# Side-chain substitutions in a minibinder against an ArsR family regulator

The target is an ArsR family transcriptional regulator, or possibly one domain of it, from a Candidatus Woesearchaeota archaeon.

Target sequence: MPKIGEKKIKKIKEEVLALLYDSPMNPLFTSKIADEIIRDEEFTLKILKELYTDGLINEIKTNQTGREFLARRKWTLKPTVYAQYKQLINH

Starting minibinder sequence: MSVFETILSNIENDMSIPTLTLYAMSMYQENSEKLSVKDLRKILKAIKKRGKKLAKSAKKKDVRIFYKNFEKLKEMVKEKAEASGEEKLLNQ

The two are predicted to dock like this:
Amino acid sequence: MPKIGEKKIKKIKEEVLALLYDSPMNPLFTSKIADEIIRDEEFTLKILKELYTDGLINEIKTNQTGREFLARRKWTLKPTVYAQYKQLINH
Amino acid sequence: MSVFETILSNIENDMSIPTLTLYAMSMYQENSEKLSVKDLRKILKAIKKRGKKLAKSAKKKDVRIFYKNFEKLKEMVKEKAEASGEEKLLNQ
């Protein structure tokens, strides 16, 4: 089975960051991100965990006590990452 | 792991040069008050070394943006050093 190349993984990570930048006030579920980048959820979750480990995104756990066992993973850029992304794309 | 050690580890992660640029600037904004000028200078060295390696296979535009922002980061660390009195002054 051919492996997804290192360059392609980096590009997919860039796509995810751009997607999250376009949705700053509305954290996205893993499933929504997977749909937008046209990948399965398992692969997308792996990419999101890597971006989280990289220190670029936050996992949103906004559930109240009674809803923690139904928690779905939502993702957003860290506020500092959003601010810098905005500066980098403005000329 | 300390904030410093975490940042050094993250710089070595599998990032593109645009992503490294983004990480470097956001890391500084998030952590500059928690880090000594000494640690920040070590972080700058690591970012530069990593960026040079990634630049070999990156688009010219992305490399330019990286170095432009790396110079900004150097100036911010210099300003922090001056403001805190931690600037390393060479004895004349």
């Amino acid at each position: 089975m051919p492996k997804i190349g290192e360059k392609k993984i980096k590009k997919i990570k860039e796509e995810v960051l751009a997607l999250l930048y376009d949705s700053p006030m509305n954290p996205l579920f893993t499933s929504k991100i997977a749909d937008e980048i046209i990948r399965d959820e398992e692969f997308t979750l792996k990419i999101l965990k890597e971006l989280y480990t990289d220190g670029l995104i936050n996992e949103i756990k906004t559930n109240q006590t009674g809803r923690e066992f139904l928690a779905r993973r939502k993702w957003t850029l860290k506020p500092t990452v959003y601010a810098q992304y905005k500066q980098l794309i403005n000329h | 792991m300390s904030v410093f050690e975490t940042i050094l580890s993250n710089i070595e992660n599998d990032m593109s040069i645009p992503t490294l640029t983004l990480y470097a600037m956001s890391m500084y904004q998030e952590n500059s008050e928690k880090l000594s000028v000494k640690d920040l200078r070590k972080i700058l060295k690591a970012i530069k070394k990593r960026g040079k390696k990634l630049a070999k296979s990156a688009k010219k535009k992305d490399v330019r943006i990286f170095y432009k922002n790396f110079e900004k980061l150097k100036e911010m660390v210099k300003e922090k050093a001056e403001a805190s009195g931690e600037e390393k002054l060479l004895n004349q």

All structures and outcomes here reflect a model's prediction of the interface, and none is a laboratory measurement.

1. The starting design is the first template, meaning the best design so far, against which a variant is judged. S26G and Q29G alter the binder's second helix, where Ser26 packs against target Thr80, Val81 and Gln84, and Gln29 touches Thr80 and hydrogen-bonds to Gln84. The model finds this variant far less likely to bind and cannot place it confidently. Glycine removes side-chain contacts and may loosen the helix, but neither substitution can be blamed individually.

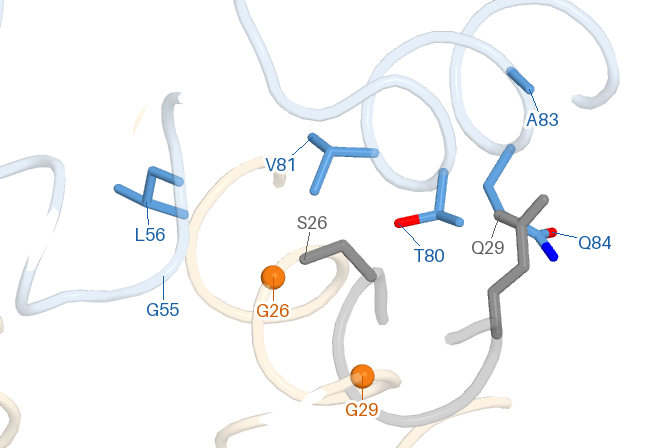
S26G and Q29G near target Thr80, Val81 and Gln84, with old side chains in gray, new ones in orange and target residues in blue. In every panel, a dashed line is a polar contact in that particular model; a bond that most other predictions lack is treated as absent in the text.

2. S26A removes only the hydroxyl from the serine lying against target Thr80, Val81 and Gln84. The variant is predicted to bind more tightly and becomes the template. Ala26 packs on Thr80 and Val81. The hydroxyl had no hydrogen bond to the target, and alanine probably suits both the helix and this partly nonpolar patch better.

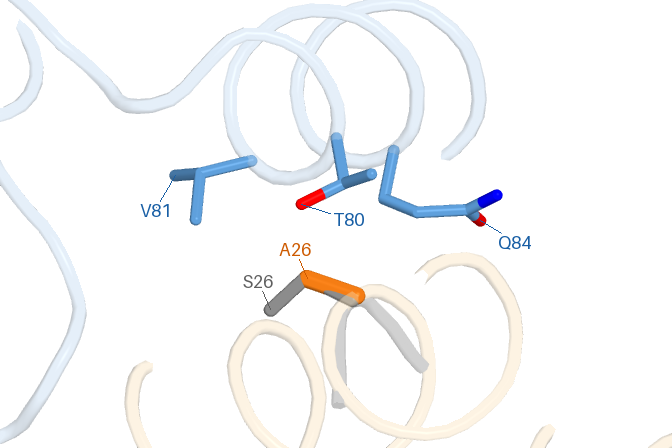
S26A beside target Thr80, Val81 and Gln84.

3. M15I changes a binder loop residue that rests on target Asp54. It is computed to be strongly unfavorable, and no reliable pose emerges. Isoleucine branches close to the backbone and may fit poorly where flexible methionine can adapt.

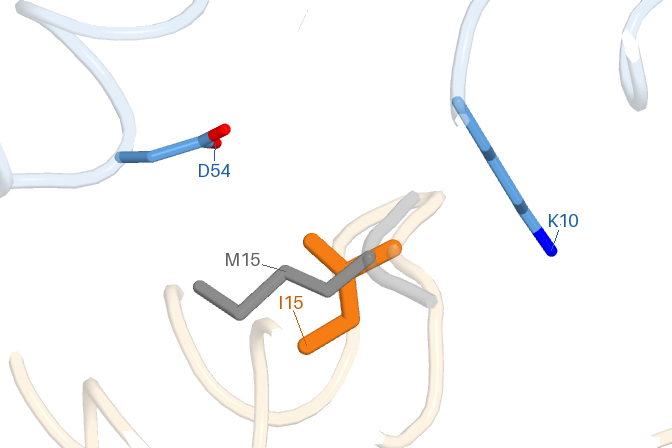
M15I, overlaid on the template's pose, with target Lys10 and Asp54.

4. In the second helix, M25F replaces a methionine that contacts target Gln84. Much weaker binding is predicted, with the binder's placement uncertain. A rigid aromatic ring may be hard to accommodate against the target helix.

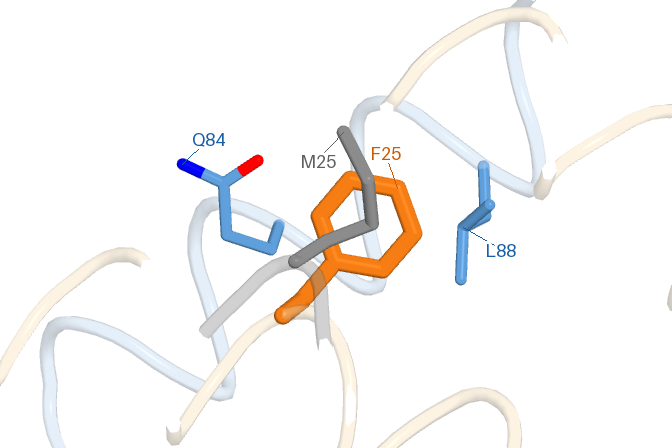
M25F near target Gln84 and Leu88.

5. M15K and S16Q change adjacent loop residues. Met15 lies on target Asp54, while Ser16 touches target Lys10 and hydrogen-bonds to Glu14. By the model, the variant is much less likely to bind, and it has no dependable pose. A positive charge near Lys10 or a longer side chain at position 16 could each be responsible.

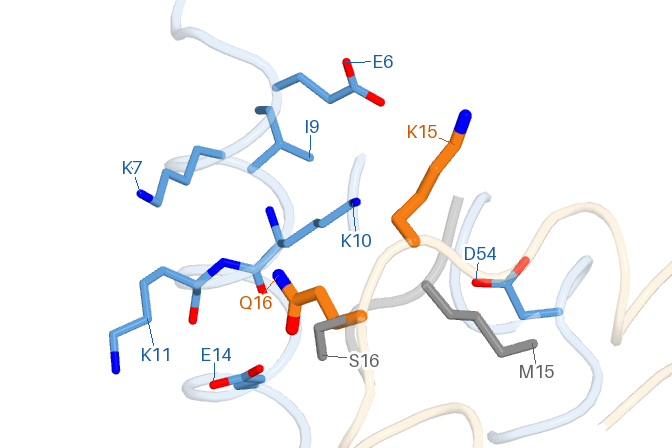
M15K and S16Q, overlaid on the template's pose, near target Lys10, Glu14 and Asp54.

6. Binder Leu22 nestles among target Val81, Gln84, Tyr85 and Leu88, and L22N puts an amide in its place. Predicted binding weakens sharply, leaving no convincing arrangement of the complex. Asparagine probably matches neither the shape nor the largely hydrophobic character of this site.

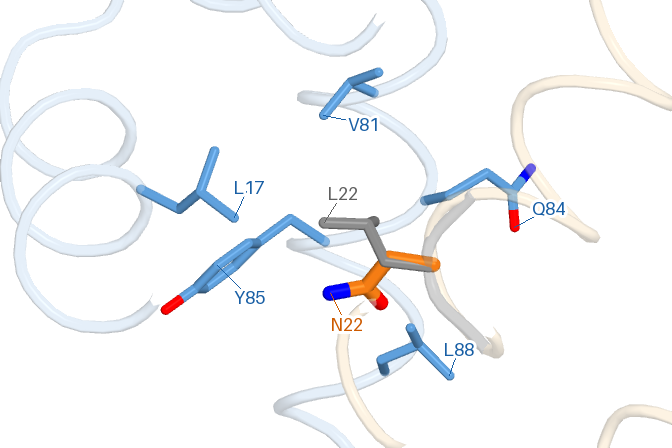
L22N, overlaid on the template's pose, among target Val81, Gln84, Tyr85 and Leu88.

7. S16N substitutes the loop serine that contacts target Lys10 and hydrogen-bonds to Glu14. The change is computed to be highly unfavorable, and the pose is unresolved. Asparagine can also donate hydrogen bonds, so its greater bulk or different geometry may be the difficulty.

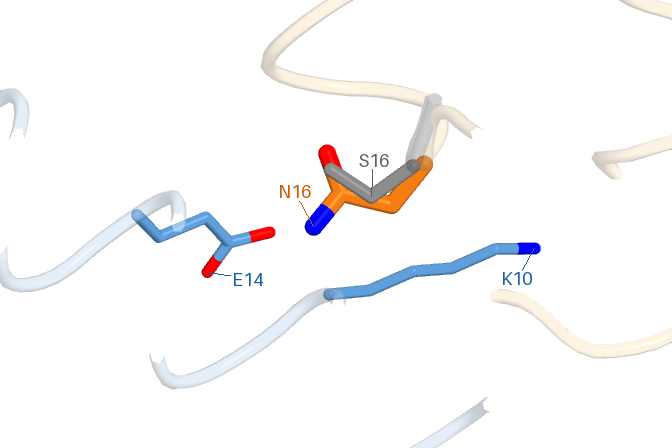
S16N, overlaid on the template's pose, with target Lys10 and Glu14.

8. E30V replaces a second-helix glutamate that forms a salt bridge with target Lys78 and packs on Thr80. The model rates binding far less likely and settles on no trustworthy pose. Valine cannot pair with the lysine and is less suited to helices, and either could contribute.

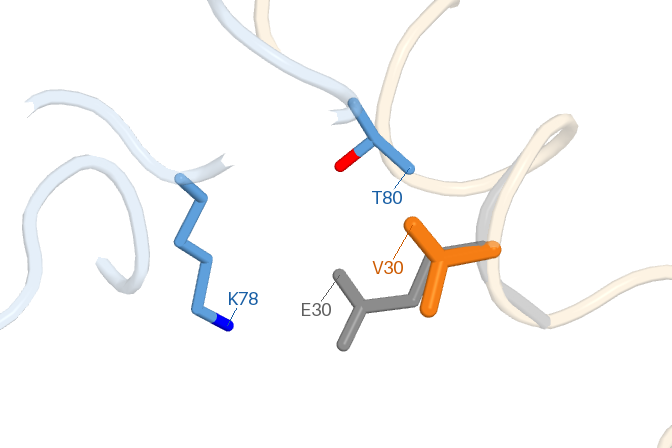
E30V, overlaid on the template's pose, near target Lys78 and Thr80.

9. S16A takes the hydroxyl from the serine that sits against target Lys10 and bonds to Glu14. This variant is predicted to bind much more weakly, with no well-defined placement. Smallness alone seems insufficient here. Unlike the hydroxyl at position 26, this one has a partner on the target.

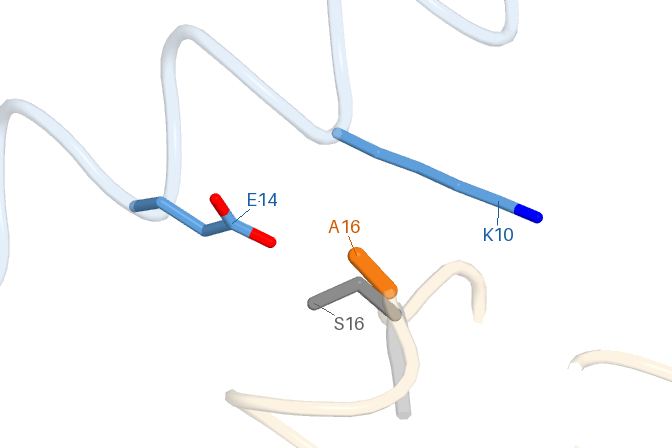
S16A beside target Lys10 and Glu14.

10. I7V shortens a first-helix residue with no persistent target contact, and T19I changes a second-helix threonine that only grazes target Glu14, Leu17 and Leu56. Together they are computed to be favorable, and both enter the template. Val7 still makes no lasting contact, whereas Ile19 packs on target Lys13, Glu14 and Leu17. Added nonpolar packing is a plausible explanation, although a contribution from I7V cannot be excluded.

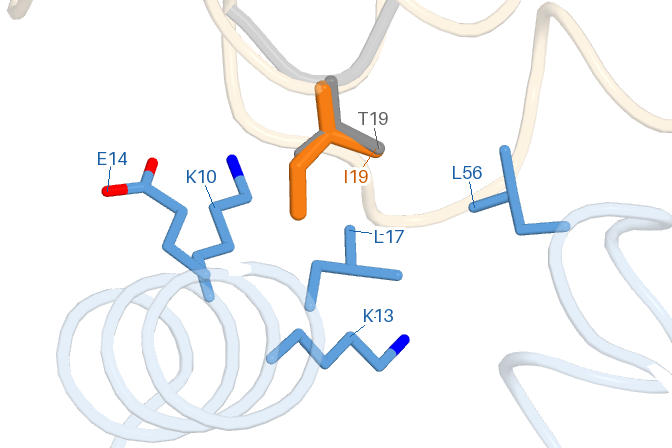
T19I near target Lys13, Glu14, Leu17 and Leu56.

11. L22I exchanges the leucine among target Val81, Gln84, Tyr85 and Leu88 for its isomer. Binding is predicted to be far weaker. Ile22 keeps three of those neighbors but loses Gln84, while binder Ser16 gains packing against target Glu14. The site appears to select for shape as well as hydrophobicity, though the modest contact changes do not fully explain so large a decline.

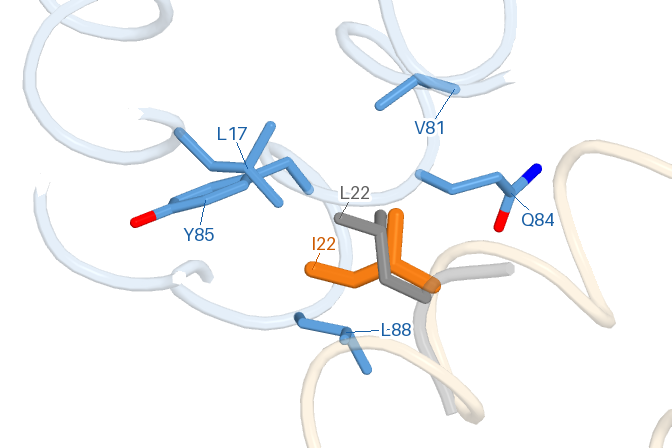
L22I among target Val81, Gln84, Tyr85 and Leu88.

12. I19V trims the isoleucine lying against target Lys13, Glu14 and Leu17. Predicted binding is essentially unchanged, and the template keeps Ile19. Val19 packs only on Leu17, which suggests that the contacts with Lys13 and Glu14 add little.

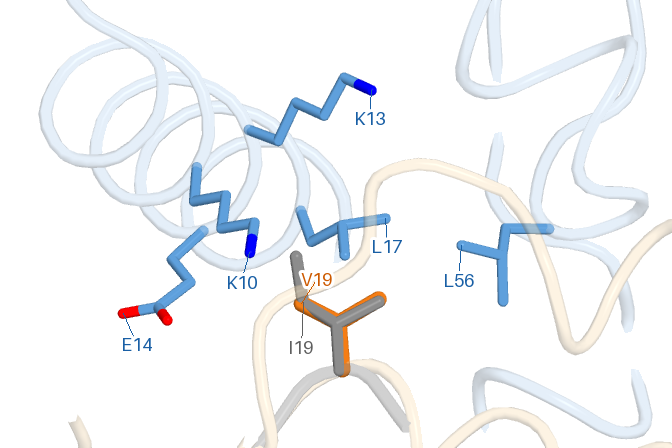
I19V near target Lys13, Glu14 and Leu17.

13. S16N returns, now in the template carrying Val7 and Ile19, where Ser16 still touches target Lys10 and bonds to Glu14. Again the variant is much less likely to bind, by the model. This time Asn16 is seen packing on both residues and keeping the hydrogen bond, and the backbone of binder Met15 gains a hydrogen bond to Lys10. These contacts do not account for the loss, which may reflect strain in the loop.

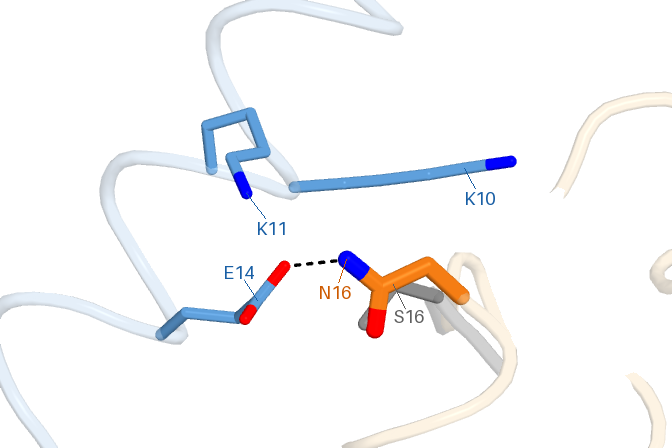
S16N with target Lys10, Lys11 and Glu14.

14. Binder Gln29 touches target Thr80 and hydrogen-bonds to Gln84, and Q29L makes this position nonpolar. The computed effect is strongly unfavorable, and the docking becomes uncertain. Leucine suits helices well, so the missing amide hydrogen bond is a likely cause.

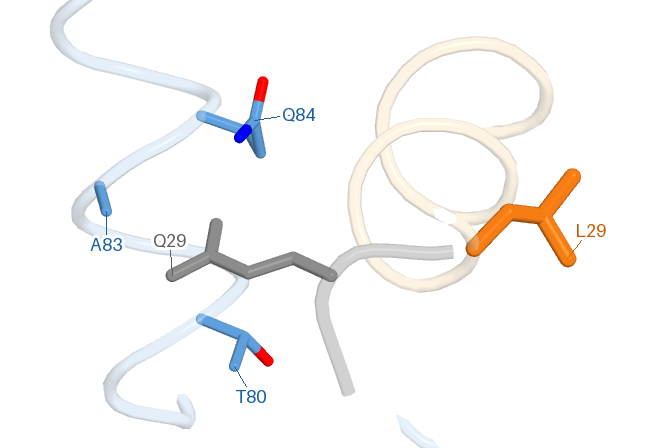
Q29L, overlaid on the template's pose, near target Thr80, Ala83 and Gln84.

15. L22M places a longer, unbranched side chain where leucine meets target Val81, Gln84, Tyr85 and Leu88. The variant is predicted to bind far more weakly and lacks a reliable pose. Taken with the asparagine and isoleucine variants, this points to a close fit around leucine's forked tip.

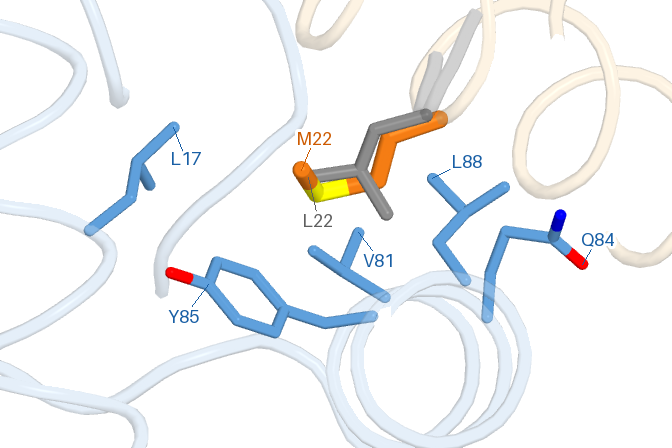
L22M among target Val81, Gln84, Tyr85 and Leu88.

16. Y23D replaces the second-helix tyrosine that rests on target Leu56. Binding becomes far less likely in the model, which cannot position the binder with confidence. Aspartate offers little nonpolar surface to the leucine and may also be repelled by target Asp54.

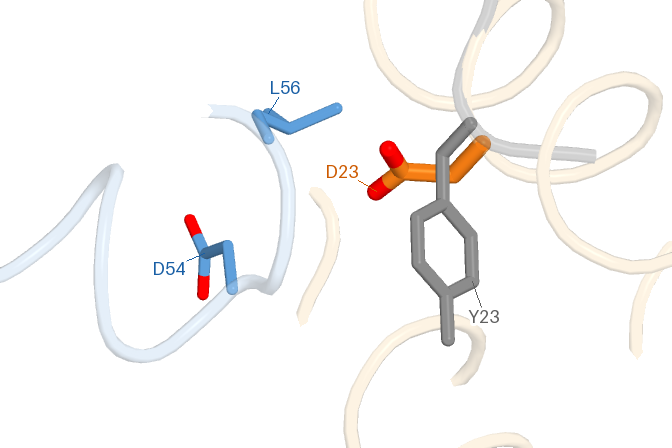
Y23D, overlaid on the template's pose, near target Asp54 and Leu56.

17. D14N neutralizes a loop aspartate that packs against target Lys10 and forms a salt bridge with it, but also lies close to the negatively charged target Glu6. Tighter binding is predicted, and the variant becomes the template. Asn14 packs on Glu6 and Lys10 and makes a backbone hydrogen bond with target Lys13. Relief of the repulsion, together with the new contacts, seems to outweigh the lost salt bridge.

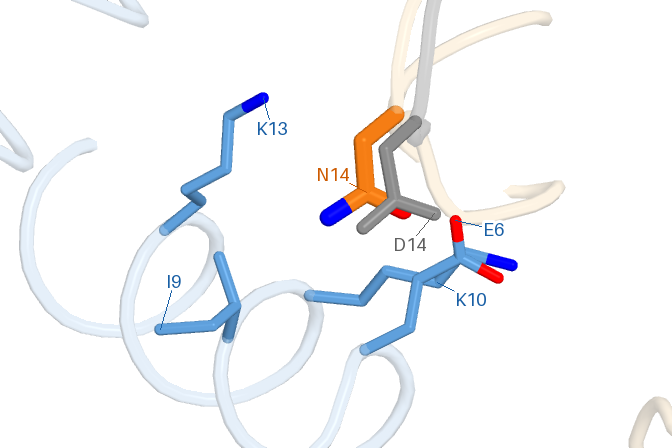
D14N near target Glu6, Lys10 and Lys13.

18. N14H alters the asparagine that contacts target Glu6, Lys10 and Lys13, while N69W enlarges a residue in the binder's fourth helix that only brushes target Leu88. The pair is computed to be very unfavorable and yields no credible pose. Either ring might crowd its surroundings, but their effects cannot be separated.

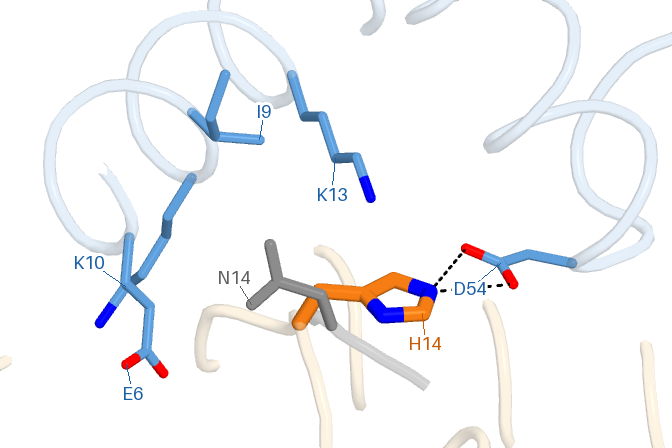
N14H near target Glu6, Lys10 and Lys13.

The best design overall is variant 17, which carries I7V, D14N, T19I and S26A. It is predicted to bind much more tightly than the starting design, and its interface is modelled with confidence.

Final sequence: MSVFETVLSNIENNMSIPILTLYAMAMYQENSEKLSVKDLRKILKAIKKRGKKLAKSAKKKDVRIFYKNFEKLKEMVKEKAEASGEEKLLNQ

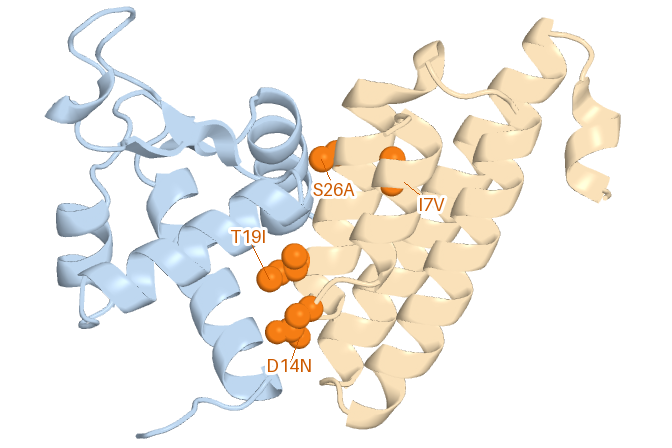
The final complex, with the target in pale blue, the binder in pale orange and side chains that differ from the start as orange spheres.

Along the binder's second helix, the predictions favor closely fitted nonpolar side chains: leucine at position 22 against target Val81, Gln84, Tyr85 and Leu88, alanine at 26 against Thr80, Val81 and Gln84, and either isoleucine or valine at 19 against Leu17. They also favor keeping Tyr23 on target Leu56 and Met25 on Gln84. Two polar residues complete this face, with binder Gln29 hydrogen-bonding to Gln84 and Glu30 pairing with Lys78.

In the preceding loop, the predictions favor neutral asparagine at position 14 between target Glu6 and Lys10, methionine at 15 on Asp54, and serine at 16 bonding to Glu14. Binder Asn10 and Asn13 also hydrogen-bond to Asp54, and Thr21 packs on Leu88, but their importance is untested.

The predictions argue against a negative charge beside target Glu6 or at binder position 23, against isoleucine at 15 or phenylalanine at 25, and against trading the polar contacts at 16, 29 and 30 for nonpolar side chains. At positions 16 and 22, even chemically similar replacements are computed to be costly.